The target is a sigma-70 factor of RNA polymerase from Rhodospirillales, the kind of protein that directs the polymerase to promoters. The sequence shown may be one domain of it.

Target sequence: MQSGTPETDAALLRRIKAGDAAATALLVDQYLDRIVSYAFRMLSDRAEAEDVAQDTFIRLWRNLDKWRAEAPLIHWLHRVAYNLCIDRLRKKKPVSLEVTGEPADPFQNPAAALLGVELSEAVRAAIEELPDRQRAAIVFVHQEGMGNIETAAIMEISVEAVESLLSRGRRALRKSLAALRPELEGEI

The site is mostly helical. One part runs from I16 to V36 and includes a short loop at G19 and D20; the other runs from E50 to D65. Nonpolar target residues (A21, A25, V28, L32, I58, W61) lie among charged ones (K17, D29, E50, D55, R62, D65), so a binder meets both greasy and charged surface.

The binder is a 67-residue minibinder with two helices joined by an acidic loop. Helix 1 and helix 2 both face the target.

Starting binder sequence: QKISEEYKKAKQKLMEEASKLIKLYGEVIDDDDDDDDDDDEIDELESKLRQYFQLILQLQRLFYRLR

Structure prediction before any mutation:
């Protein structure tokens, strides 16, 4: 399906503003799960992730006239969701959010990680243990398929900083997965 | 697939109601005369939109568990 271009997104938003329920359903079908999944990977809490997704879409509805078809809508949605996630993470911590934290061992139960679904949970848990900015960069680039330039714009940092966050995040993930499943480091 | 059909019907109804609220929300925002009554209307509409989107998320979770 070739949905998710700036042009198709603009057409959907015009229909939604006019009250077109089919357009609303298409947009929700196309983007809601992606935003919930992004927020869940950032927050590790389903209820909070759903709250972030709801707030993100409320922001969209408030700004239907302001959105510009310069990039796919999913990028704008991710920027809103990212900022909401960071705000929530800052409220949970009494100190600076981006101090280098030692990731906890995210895979304390290796016996449960033998199936493809359980392997996906192991990767998710490893991502959850990353420092917040490393996690955000990893999720944007490797889970959402964004380029480094787009990721940098969303996170309001330089492309070089994104590259540094990705390098550190990838290294941490590699170590976490290797400790849990040595055969995952072998050749596939 | 009786569950799949019931899911589609429920989802369609939620989308119809949400779409009406989205249109009304845009009209209230566009009719911006900056008094306090408009703020209360905006807050109530946002609360209803959140409620419908919460129901959509709950419906999706139920559908995936019953498949």
């Amino acid at each position: 399906m070739q949905s998710g271009t700036p042009e198709t997104d603009a057409a959907l938003l015009r229909r939604i503003k006019a009250g077109d329920a089919a357009a609303t359903a298409l947009l929700v079908d196309q983007y809601l799960d992606r935003i919930v999944s992004y927020a869940f990977r950032m927050l590790s809490d389903r209820a909070e992730a759903e709250d972030v997704a709801q707030d993100t879409f409320i922001r969209l509805w408030r700004n239907l006239d302001k959105w510009r078809a310069e990039a796919p809508l999913i990028h704008w949605l991710h920027r809103v969701a990212y900022n909401l996630c960071i705000d929530r993470l800052r409220k949970k911590k009494p100190v600076s959010l981006e101090v280098t934290g030692e990731p906890a061992d995210p895979f304390q139960n290796p016996a449960a990680a033998l199936l493809g679904v359980e392997l996906s949970e192991a990767v998710r848990a490893a991502i959850e243990e990353l420092p917040d900015r490393q996690r955000a960069a990893i999720v944007f680039v490797h889970q959402e398929g964004m380029g480094n330039i787009e990721t940098a714009a969303i996170m309001e940092i330089s492309v070089e900083a994104v590259e540094s966050l990705l390098s550190r995040g990838r290294r941490a993930l590699r170590k976490s997965l290797a400790a849990l499943r040595p055969e995952l480091e072998g050749e596939i | 697939q009786k569950i799949s059909e019931e899911y589609k019907k429920a989802k369609q109804k939620l989308m119809e109601e949400a779409s009406k609220l989205i249109k009304l929300y845009g009209e209230v925002i566009d009719d911006d005369d900056d008094d306090d009554d408009d703020d209360d209307e905006i807050d109530e509409l946002e609360s209803k939109l959140r409620q419908y989107f919460q129901l959509i998320l709950q419906l999706q979770r139920l559908f995936y568990r019953l498949r």

All structures and binding outcomes here are computed with a predictive model, not measured, and whether any design really binds is unknown. Each variant is compared with the working design, the best-ranked binder so far.

### Variant 1: K11F and L57M

The first variant carries two substitutions. On helix 1, K11 forms a salt bridge with target D29 and is replaced by phenylalanine. On helix 2, L57 packs against target L32, E50 and Q54 and is replaced by methionine.

The pair ranks higher than the start and becomes the working design. F11 lies against target A25, V28 and D29, while M57 keeps its neighbors and adds V36. A likely reason is that the new side chains bury more nonpolar surface, though this variant cannot divide the credit between them.

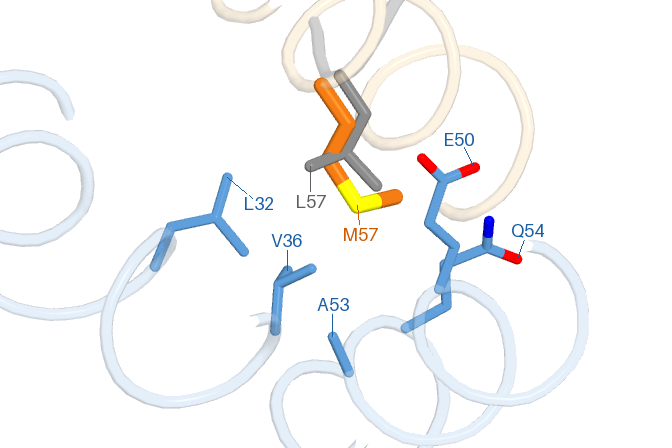
Close-up of L57M, with the old side chain in gray, the new one in orange and target residues L32, V36, E50, A53 and Q54 in blue. In every panel, a dashed line is a polar contact in that particular model; the text goes by what most predictions agree on, which may be fewer bonds.

### Variant 2: L49H

L49 sits on helix 2 and packs against target I58. The single substitution here puts histidine in its place.

This variant ranks far lower, and the working design stands. H49 makes no steady contact with the target, and the modelled binder settles into a different pose. Histidine is more polar than leucine, so it is probably a poor partner for a nonpolar residue such as I58.

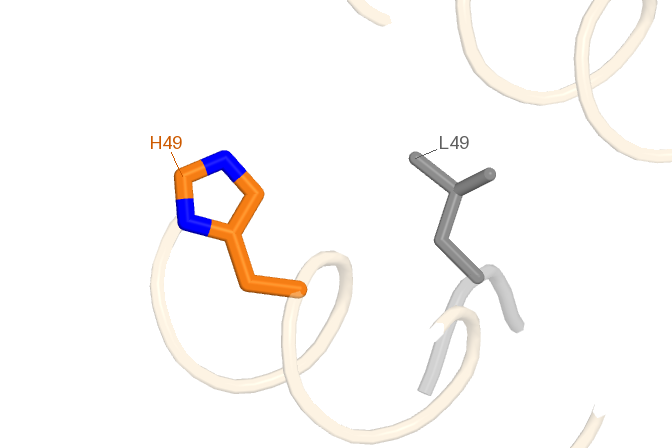
Close-up of L49H, with the old binder laid onto the new pose; no target residue is close enough to be drawn.

### Variant 3: Y25L, D30N and R61H

Three polar or charged side chains change together. Y25, on helix 1, packs on target W61 and R62 and hydrogen-bonds to R62. D30, also on helix 1, forms a salt bridge with target K17 but lies near the like-charged D65. R61, on helix 2, pairs with target E50 and has the like-charged R46 nearby.

The calculation ranks this variant about level with the working design, which is kept. L25 still packs on W61 and R62 without the hydrogen bond, N30 hydrogen-bonds to D65, and H61 has only a marginal contact with R46. Two salt bridges disappear at no net predicted cost; relief from the like charges may offset their loss, but the combined test cannot show this.

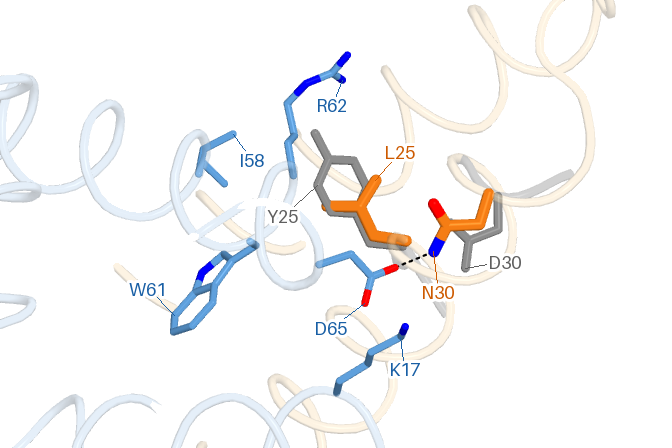
Close-up of Y25L and D30N, with target residues K17, I58, W61, R62 and D65.

### Variant 4: M15I

M15 is on helix 1, where it packs on target T24, A25 and V28. The substitution trades it for isoleucine, which is also nonpolar but branched and more compact.

The change is predicted to strengthen binding, and M15I joins the working design. I15 keeps all three contacts and adds target A21, while the binder's S19 gains a hydrogen bond to T24. The compact side chain probably suits this surface of small residues, and here a single substitution accounts for the gain.

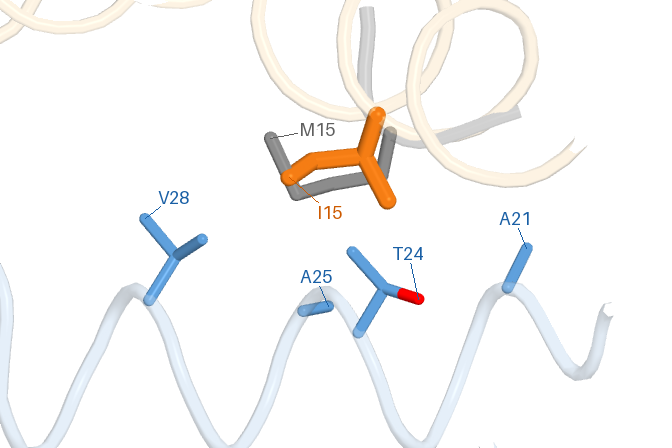
Close-up of M15I, with target residues A21, T24, A25 and V28.

### Variant 5: K23R, D30T and L49F

K23, on helix 1, packs on target A18 and G19 and becomes arginine. D30, with its salt bridge to K17 and its like-charged neighbor D65, becomes threonine. L49, on helix 2 against I58, becomes phenylalanine.

This is a much poorer predicted binder, and none of the three is carried forward. R23 keeps both of its contacts. T30 loses the salt bridge and has only a slight contact with D65. F49 packs on W61 instead of I58, and nearby F11 and F53 lose their contacts with A25 and V28 respectively. The larger ring at position 49 may disturb its surroundings, but the three effects are not separated.

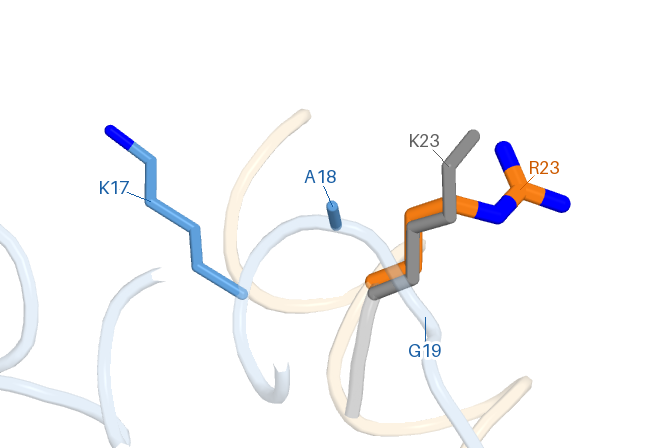
Close-up of K23R, with target residues K17, A18 and G19.

### Variant 6: A18L, D34G and F53L

A18, on helix 1, has no steady contact with the target and becomes leucine. D34, in the acidic loop, also has none and becomes glycine. F53, on helix 2, packs on target V28 and W61 and becomes leucine.

The combination is favored by the calculation, and all three substitutions enter the working design. L18 now packs on target T24 and W61. L53 gives up V28 but reaches L32 and Q54 while staying on W61, and the unchanged L49 also gains W61. G34 still touches nothing. The added nonpolar contact around W61 is a plausible reason, though the individual contributions remain unknown.

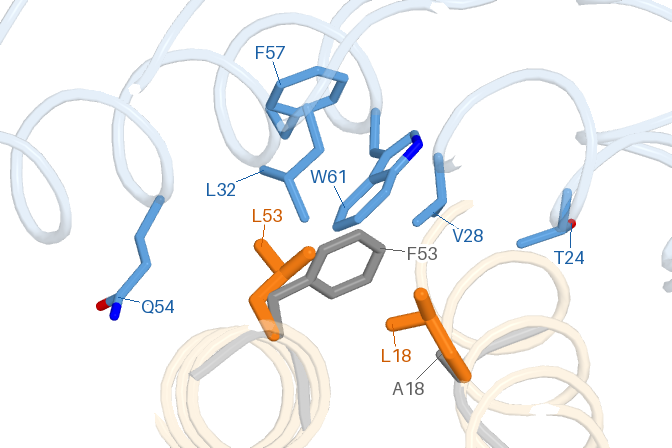
Close-up of F53L and A18L, with target residues T24, V28, L32, Q54, F57 and W61.

### Variant 7: L18I, S19N and E46L

L18 packs on target T24 and W61 and becomes isoleucine. Its neighbor S19 becomes asparagine; the serine side chain hydrogen-bonds to the backbone of G19 and A21 and to T24, and packs on A21 and T24. E46, on helix 2, packs on I58, forms a salt bridge with R62, and becomes leucine.

Together these substitutions are predicted to weaken binding, so the working design is unchanged. I18 keeps W61 but loses T24. N19 no longer bonds to the A21 backbone, and L46 packs on R62 without a salt bridge. Contacts from K23, Y25 and I29 also thin out, while I56 gains V28. Replacing the acid that faces R62 is one likely cost among several.

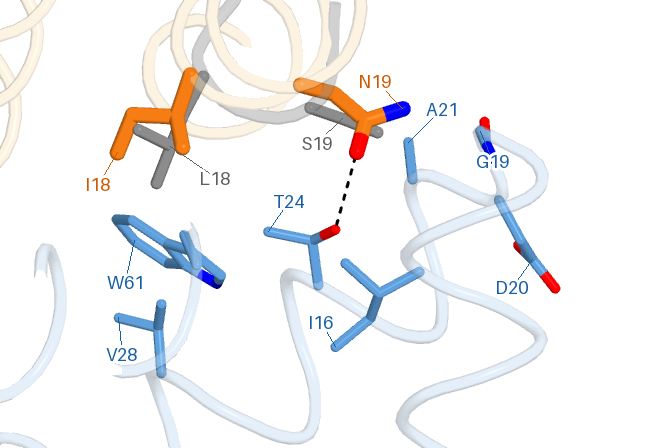
Close-up of S19N and L18I, with target residues I16, G19, D20, A21, T24, V28 and W61.

### Variant 8: I22Y and D30K

I22 sits on helix 1 against target I16 and W61, and tyrosine replaces it. D30, the salt-bridge partner of K17, becomes lysine.

The variant ranks lower and is set aside. Y22 actually touches more of the target, packing on I16, K17, W61 and L64. K30, however, makes no steady contact, S19 loses its hydrogen bonds to T24 and the A21 backbone, and K23 loses A18. Putting a positive charge where an acid had faced K17 may contribute, but the larger residue at position 22 could matter too.

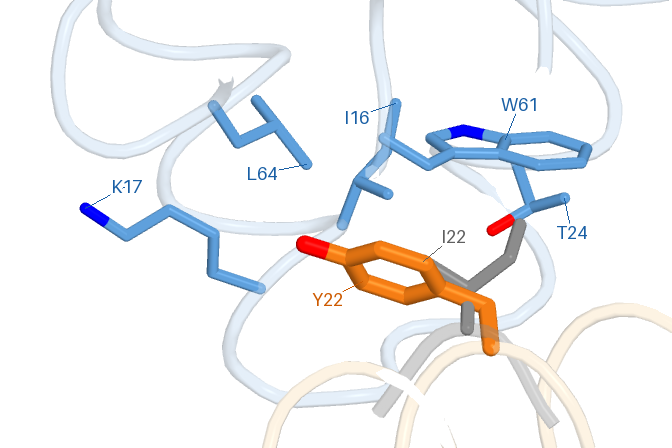
Close-up of I22Y, with target residues I16, K17, T24, W61 and L64.

### Variant 9: D43A

D43 is on helix 2 and has no steady contact with the target. Alanine removes its charge.

The ranking hardly moves, and the working design stays as it is. A43 touches nothing on the target either, which fits the flat result.

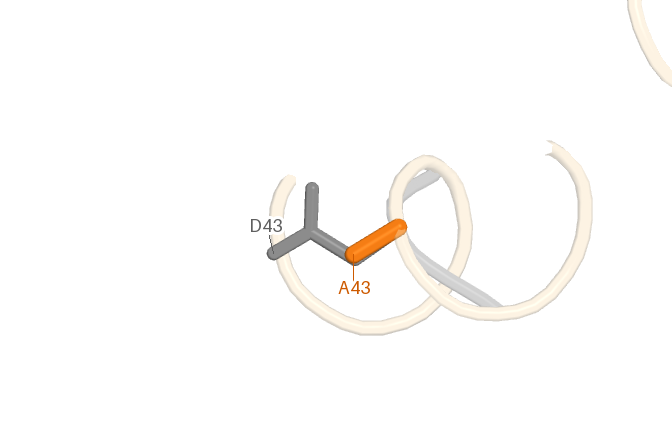
Close-up of D43A; no target residue is close enough to be drawn.

### Variant 10: R50K and Q60F

R50, on helix 2, packs on target Q54 and I58 and forms a salt bridge with D55; lysine takes its place. Q60, farther along the helix, only grazes V28 and L32 and becomes phenylalanine.

The calculation finds no real difference, so neither substitution is adopted. K50 reproduces every contact of R50, as its matching charge would suggest. F60 packs more firmly on V28 and L32, yet no predicted benefit follows, and the contacts do not explain why.

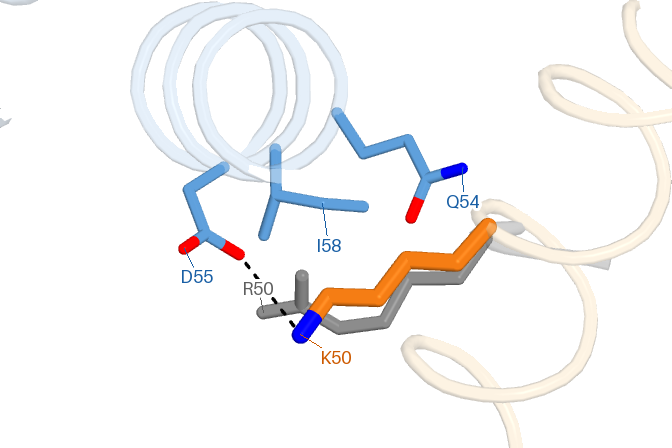
Close-up of R50K, with target residues Q54, D55 and I58.

### Variant 11: R50K and M57L

R50K appears again, now beside M57L. M57 packs on target L32, V36, E50 and Q54.

This variant ranks on a par with the working design, which is retained. K50 again keeps the salt bridge and packing of R50, and L57 loses only Q54. Both exchanges preserve the character of the side chain, charged in one case and nonpolar in the other.

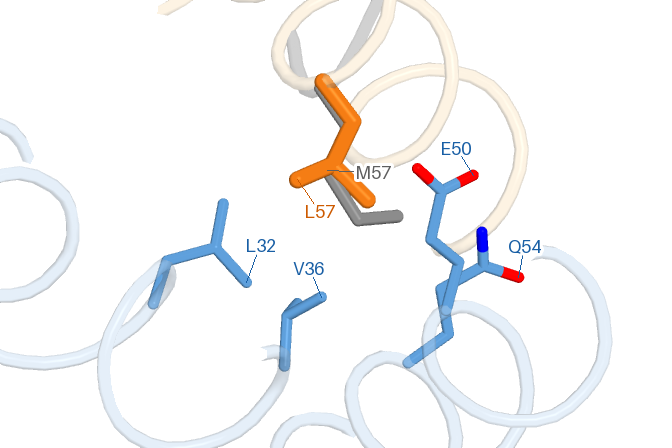
Close-up of M57L from the pair with R50K, with target residues L32, V36, E50 and Q54.

### Variant 12: Y64R

Y64 lies near the end of helix 2 without a steady target contact. Arginine replaces the aromatic ring with a positive charge.

Predicted binding is essentially unchanged, and Y64 remains. R64 finds no target partner either, so there is little at the interface for the substitution to alter.

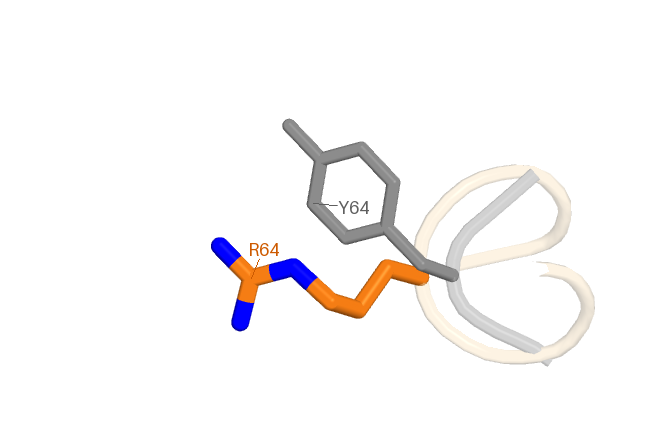
Close-up of Y64R; no target residue is close enough to be drawn.

### Variant 13: L18R, K23Y and R61Y

L18 packs on target T24 and W61 and becomes arginine. K23, against A18 and G19, becomes tyrosine. R61, which forms a salt bridge with E50, also becomes tyrosine.

The trio is strongly disfavored by the calculation, and the working design is kept. The model gives no trustworthy placement for this variant, so its new contacts cannot be read. Losing a nonpolar residue near W61 and a positive charge near E50 could both hurt, but the blame cannot be divided.

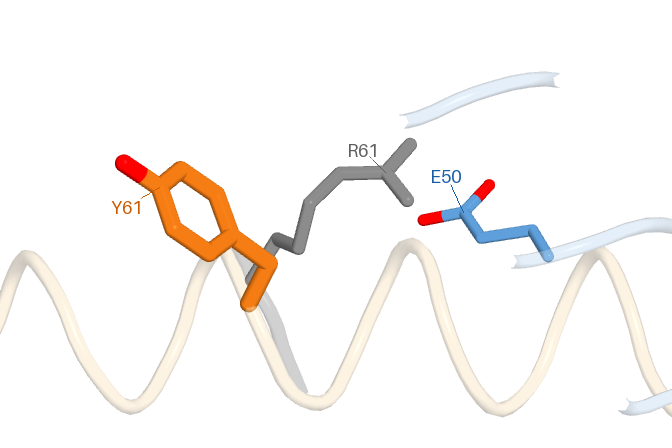
Close-up of R61Y, with the variant laid onto the earlier design's pose and target residue E50 drawn.

### Variant 14: M57L

Here M57L is tested alone, at the helix 2 position that packs on target L32, V36, E50 and Q54.

It ranks no differently from the working design in any meaningful way, and methionine stays. L57 keeps L32, V36 and E50 but not Q54. Either nonpolar side chain seems to serve here.

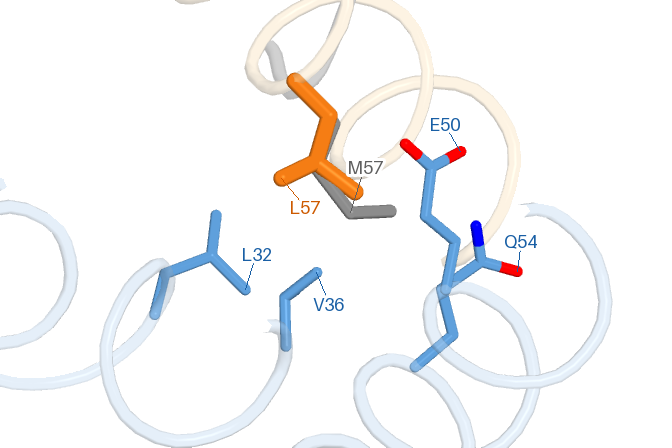
Close-up of M57L as a single substitution, with target residues L32, V36, E50 and Q54.

### Variant 15: E6I and E17Q

Both residues are on helix 1, and neither E6 nor E17 has a steady target contact. The first becomes isoleucine, the second glutamine.

The result is again level, and neither substitution is kept. I6 and Q17 remain clear of the target, consistent with the small effect.

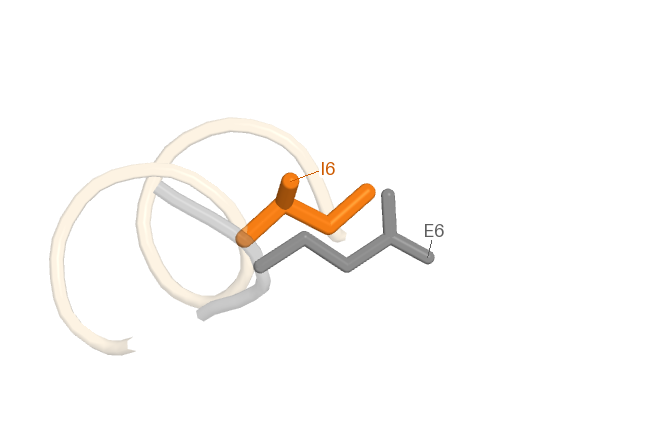
Close-up of E6I; no target residue is close enough to be drawn.

### The best design and what the target wants

The best-ranked design is the one reached with variant 6. It combines K11F, M15I, A18L, D34G, F53L and L57M, and it ranks far higher than the start.

Final binder sequence: QKISEEYKKAFQKLIEELSKLIKLYGEVIDDDDGDDDDDDEIDELESKLRQYLQLIMQLQRLFYRLR

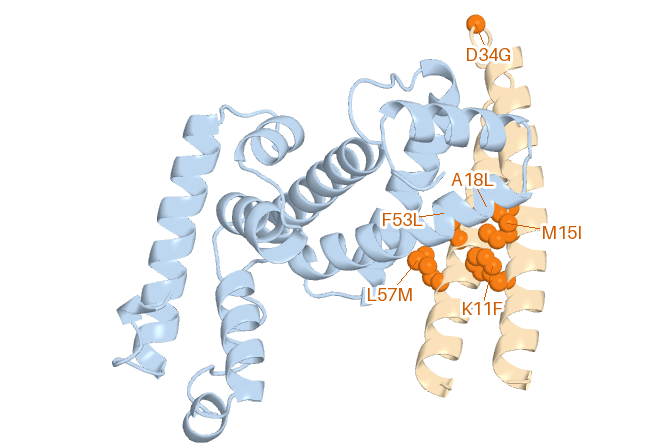
The whole final complex, with the target in pale blue, the binder in pale orange and the side chains that differ from the start as orange spheres.

The predictions favor a nonpolar core spread over both helices. On helix 1, F11, I15, L18 and I22 cover the target from I16 to D29 and reach W61; on helix 2, L49, L53 and M57 cover L32, I58 and W61. The evidence is firmest for isoleucine at 15 and against histidine at 49, since each was tested alone. Position 57 accepts leucine or methionine equally, which hints that K11F supplied most of the first gain.

Around that core, charge should complement the target: a positive residue at 50 for D55, where arginine and lysine do equally well, and E46 for R62. An acid at 30 can pair with K17; asparagine was tolerated there in a combination, while lysine appeared in a weaker one. S19 is worth keeping for its hydrogen bonds, though its replacement was never tested alone.

The things to avoid are polar residues in the nonpolar core and, more tentatively, bulkier rings at 22 and 49. Changes at 6, 17, 43 and 64, away from the target, bring little predicted gain or loss.